Student: What surface of the target does this binder cover?

Tutor: The target is ribonuclease P protein component 1 from Methanosarcina acetivorans. The helical, 86-residue minibinder lies across strands, loops and a helix, where hydrophobic side chains sit among charged ones. Every structure and outcome here is a computed prediction, not a laboratory measurement.

Student: The target sequence is: MRSKVEILPSNLIFHELIGLEIKVINSTNPSLTGIRGRVINETKNMLVVENSQSRELKIPKADSEFLFRIPAELSEKGRRSDTFVKIQGNLLLSQPENRIKNIKKLRKWG

The starting binder is: NKKREKELKELRRIIYKIQKPFRKIAKKRVKKGKLSEDEYYKIYREFHRAMREVLREFKENPKMTKEDAIKEFLKLIKKYLKKLLQ

Predicted structure:
Amino acid sequence: MRSKVEILPSNLIFHELIGLEIKVINSTNPSLTGIRGRVINETKNMLVVENSQSRELKIPKADSEFLFRIPAELSEKGRRSDTFVKIQGNLLLSQPENRIKNIKKLRKWG
Amino acid sequence: NKKREKELKELRRIIYKIQKPFRKIAKKRVKKGKLSEDEYYKIYREFHRAMREVLREFKENPKMTKEDAIKEFLKLIKKYLKKLLQ
Repeated sequence: MRSKVEILPSNLIFHELIGLEIKVINSTNPSLTGIRGRVINETKNMLVVENSQSRELKIPKADSEFLFRIPAELSEKGRRSDTFVKIQGNLLLSQPENRIKNIKKLRKWG
Repeated sequence: NKKREKELKELRRIIYKIQKPFRKIAKKRVKKGKLSEDEYYKIYREFHRAMREVLREFKENPKMTKEDAIKEFLKLIKKYLKKLLQ
């Protein structure tokens, strides 16, 4: 069972975020703004990213806005370029097993 | 039920404990040119998606024991290590 359901701006929050590249574009903690990397872990309240220097950085989901890069191969069929999606971190607050929808359910319901 | 919630936290902790060894293996293969970085993250993403689905089933299905969930984790670890090493 794999991610056959295409990742769209409208359904990104219901997909597994691990492996996606992100950038913190706004935060109430200015030291977090500009952090970028690949999501390597996720808890209820935190995203953990690995930057290009292999450092693991914990970023609170709340109080930050994230820019996600959706590779073309994970997006709409026929797309030739990556899609960039802004997500308010408060929309990601929950245990991942609760937020991430079953792939088959995503296809049936939207 | 407090016992069930404790078991859920233990299962979640198992997922966290296997992350670093898995990534270490994958990164070594990327360094050797046996695996691209994008393939590594795709496999890692699929692995975690599957692990979290087991966790969700444990939460939603009271008949699923902690031991059942651990057996499913072991199957997934074996499956995805094979994908890394092929």

Each variant is compared with the best so far, the parent sequence. Initially, binder Y16 and Q19 in helix 1 touch target T43 and N41 respectively, and H48 in helix 2 touches target I18. Does Y16Q+Q19L+H48N improve recognition?

Tutor: No, predicted recognition worsens sharply, and no reliable pose emerges. Leucine cannot replace Q19's hydrogen bond, which may matter, but the three effects are not separated.

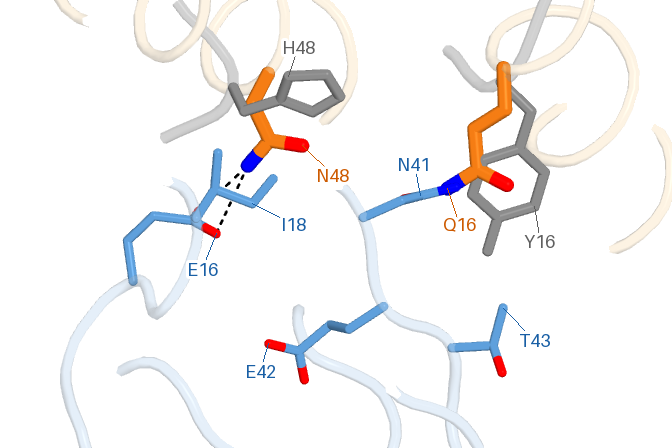
Y16Q and H48N, with old side chains gray, new ones orange, and target E16, I18, N41, E42 and T43 blue. In every panel, a dashed line is a polar contact in that particular model; the text follows the consensus of the predictions, so the two can differ.

Student: In helix 2, Y41 rests on target G19 and R38 and hydrogen-bonds to E50, while binder E53 has no lasting contact. Is Y41H+E53T worse at binding?

Tutor: No, it is predicted to be slightly better, and becomes the parent sequence. H41 hydrogen-bonds to target R38, and T53 meets target I103 and L106. Threonine may suit that hydrophobic patch better than glutamate, though either replacement could be responsible.

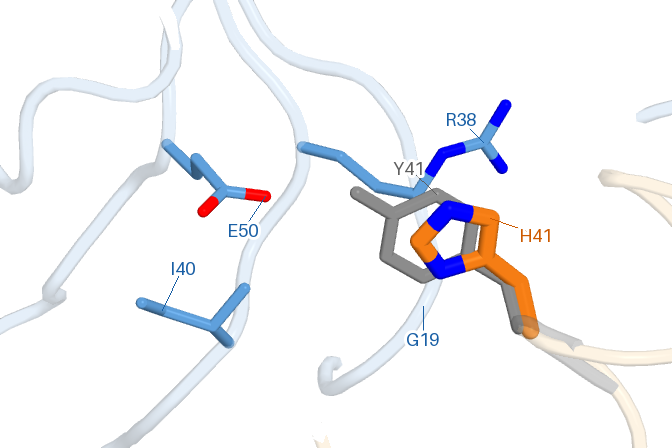
Y41H beside target G19, R38, I40 and E50.

Student: Binder R23 lies on target I40 and pairs with E56. V54 in helix 2 grazes target L106, and D68 in helix 3 touches target W109. Would R23N+V54L+D68F hurt the grip?

Tutor: Yes, it is expected to weaken binding. The pose shifts, and none of the new residues holds a contact. Losing arginine's reach and charge is a plausible contributor.

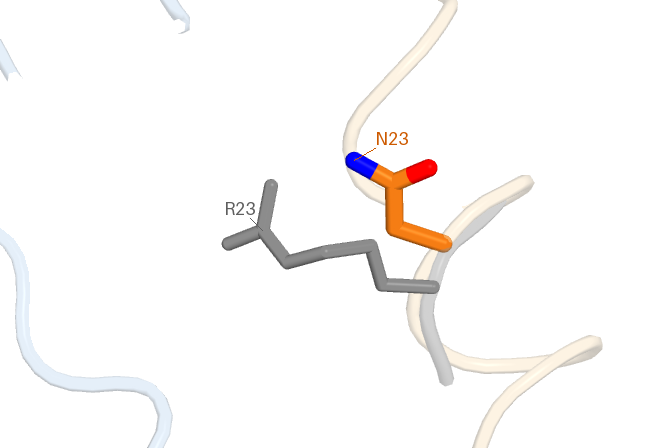
R23N, with the parent overlaid on the variant's pose and no target residue near enough to draw.

Student: Binder Y16 now touches target N41 and T43, and K59 in helix 2 hydrogen-bonds to target N98. Is Y16Q+K59E bad news for binding?

Tutor: No, the prediction is about neutral, so the parent stays. Q16 hydrogen-bonds to target N41. E59 pairs with target K101 but approaches the like-charged E97, so gains and costs may cancel.

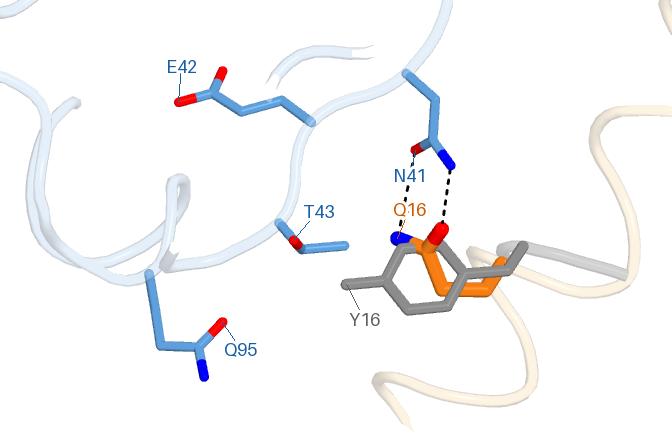
Y16Q near target N41, E42, T43 and Q95.

Student: Does Y16Q alone, replacing that same ring, bring stronger binding?

Tutor: Yes, stronger binding is predicted, and it is carried forward. Q16 again hydrogen-bonds to target N41, suggesting that an amide suits this polar spot. By inference, K59E offsets that benefit in the previous variant.

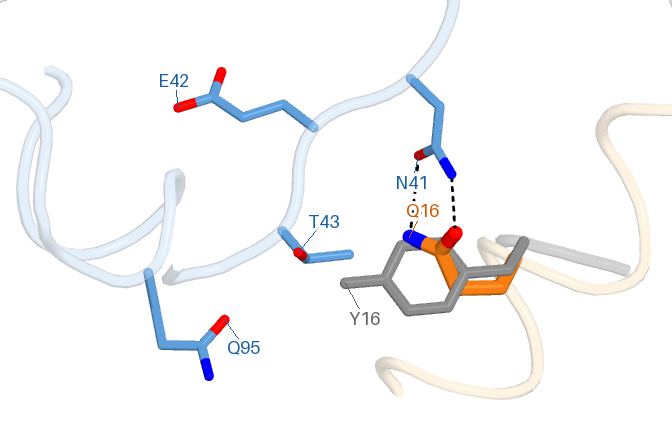
Y16Q with target N41, E42, T43 and Q95.

Student: K27 in helix 1 forms a salt bridge with target E50. True or false: K27H changes binding very little.

Tutor: False; modelled binding deteriorates greatly, with no dependable pose. Histidine, shorter and mostly uncharged, probably cannot sustain the pairing.

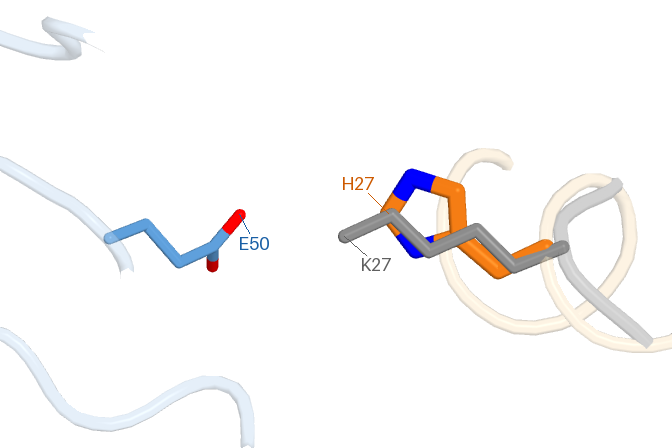
K27H and target E50, with the parent overlaid on the variant's pose.

Student: Binder T53 sits against target I103, K105 and L106, and binder D68 against W109. L84 in helix 3 has no regular partner. Does T53K+D68E+L84I improve recognition?

Tutor: No, predicted recognition is far worse, and the binder cannot be placed confidently. Lysine may be unwelcome beside hydrophobic residues and target K105, but it is not tested alone.

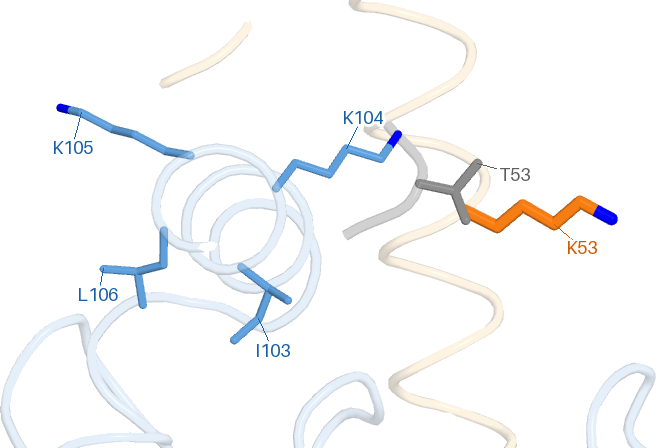
T53K beside target I103, K104, K105 and L106.

Student: N61, in a binder loop, hydrogen-bonds to the backbone of target W109. Is N61G worse than the parent sequence?

Tutor: Yes, it is predicted to be worse, despite contacts gained elsewhere. Glycine loses the bond and may also loosen the loop.

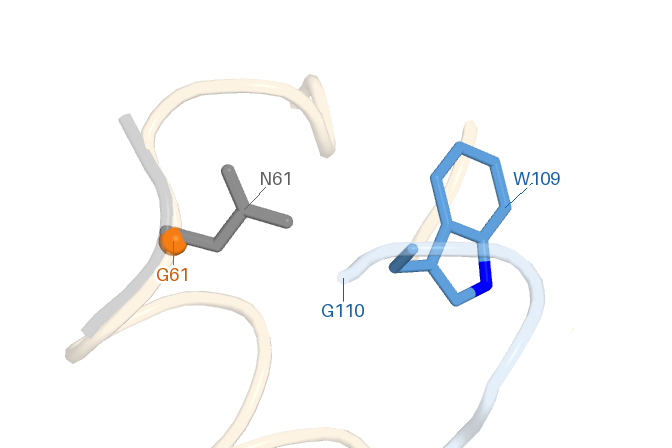
N61G near target W109 and G110.

Student: Binder V54 only brushes target L106. Would V54Y hurt the grip?

Tutor: Yes, computed binding weakens severely, leaving no trustworthy pose. So marginal a contact does not explain this; perhaps the bulky ring disturbs the binder's own packing.

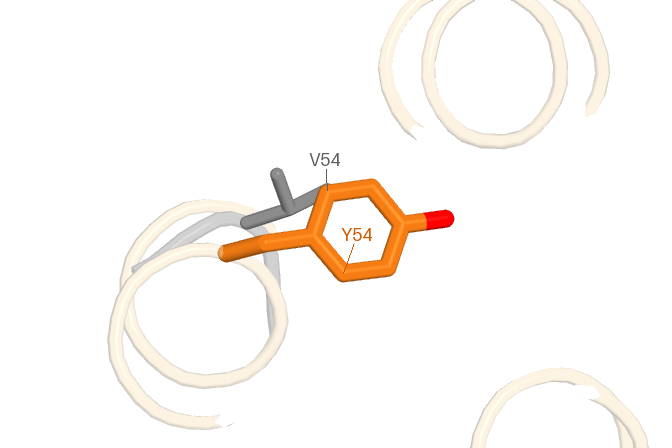
V54Y, with the parent overlaid on the variant's pose and no target residue within drawing range.

Student: Binder H41 hydrogen-bonds to target R38, while Y40 in helix 2 and I77 in helix 3 lack stable target contacts. Is Y40K+H41Y+I77F bad news?

Tutor: No, good news: predicted binding rises greatly, and this becomes the parent sequence. K40 forms a salt bridge with target E50, and binder K27 switches to E56. The restored Y41 covers target G19, R38 and I40 and hydrogen-bonds to E50, while F77 stays off the interface. Fuller pairing with the acidic strands may explain the gain, though no replacement earns sole credit.

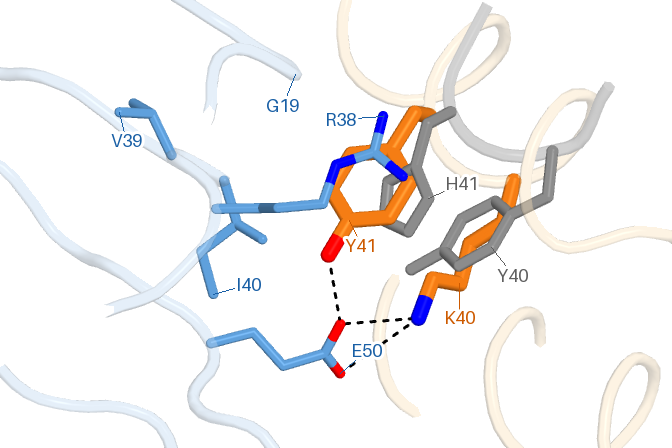
H41Y and Y40K with target G19, R38, V39, I40 and E50.

Student: Along helix 2, Y44 touches target I40, R45 touches target E16 and I18, and R56 grazes target E97. Does Y44S+R45H+R56Q strengthen binding?

Tutor: No, modelled binding weakens greatly, and the binder sits differently. S44 hydrogen-bonds to target R38 and E50, H45 to R38, and Q56 to E16's backbone. The smaller side chains may cover the target's isoleucines poorly.

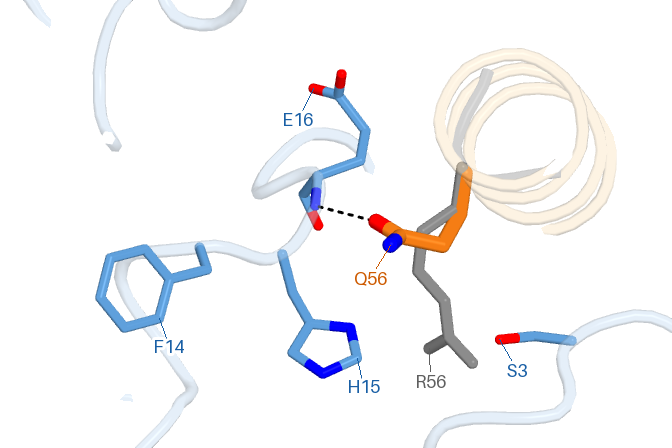
R56Q near target S3, F14, H15 and E16, with the parent overlaid on the variant's pose.

Student: R52 in helix 2 pairs with target E16 and lies across P96, E97 and I100. True or false: R52T changes binding very little.

Tutor: True, as predicted, and the parent stays. T52 still touches target P96 and E97, while binder H48 gains a hydrogen bond to E16, possibly compensating for the lost salt bridge.

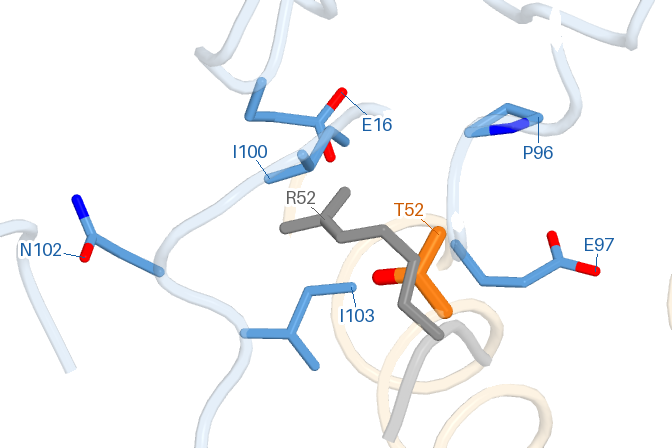
R52T with target E16, P96, E97 and I100.

Student: Binder loop residue M64 leans on target W109. Does M64V improve recognition?

Tutor: No; predicted recognition is essentially unaffected, and the replacement is not kept. V64 loses the contact, which suggests that it is dispensable.

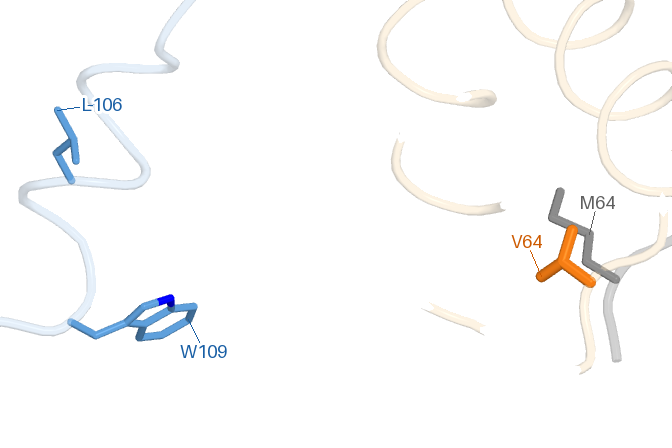
M64V near target L106 and W109.

Student: R12 in helix 1 hydrogen-bonds to target Q95 and pairs with E97. Binder R52 still pairs with target E16, and E57 in helix 2 touches target W109. Is R12H+R52Y+E57Y worse at binding?

Tutor: Yes, far worse in the prediction. H12 scarcely reaches its partners, although Y52 touches target E42, P96 and E97, and Y57 meets target R107 through W109. Since position 52 tolerates threonine, losing R12 is a reasonable suspect, but either tyrosine could contribute.

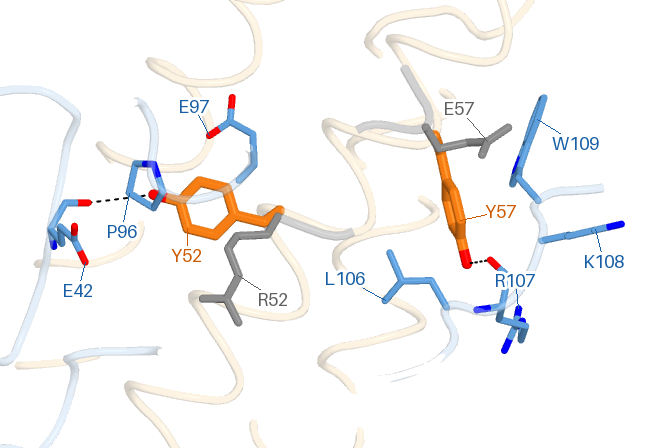
R52Y and E57Y with target E42, P96, E97 and L106 through W109.

Student: Which design comes out best?

Tutor: The one carrying Y16Q+Y40K+E53T+I77F, predicted to bind far better than the start: NKKREKELKELRRIIQKIQKPFRKIAKKRVKKGKLSEDEKYKIYREFHRAMRTVLREFKENPKMTKEDAIKEFLKLFKKYLKKLLQ

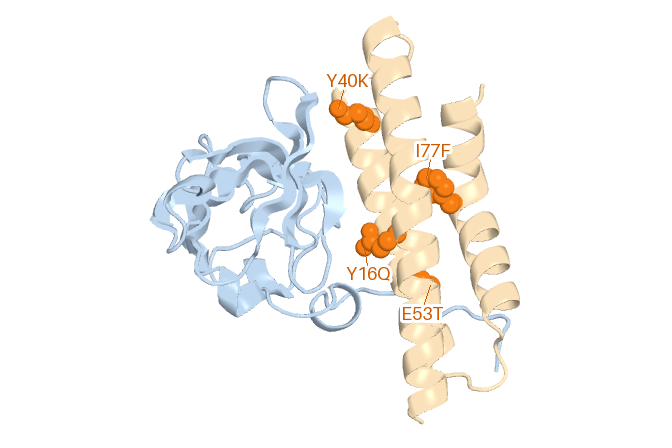
The final complex, with the target pale blue, the binder pale orange, and side chains that differ from the start as orange spheres.

Student: What does this target want from a binder?

Tutor: The predictions favor amides at binder positions 16 and 19 facing target N41, and long positive side chains at 12, 23, 27 and 40 facing target E97, E56 and E50. They favor Y41, Y44, R45 and H48 over the patch around target I18 and I40, with threonine at 53. Single replacements support Q16, K27, V54 and N61; the rest is inferred from combinations and contacts. Positions 52 and 64 allow some change. The predictions argue against histidine at 27, a bulky ring at 54, glycine at 61 and, probably, negative charge at 59.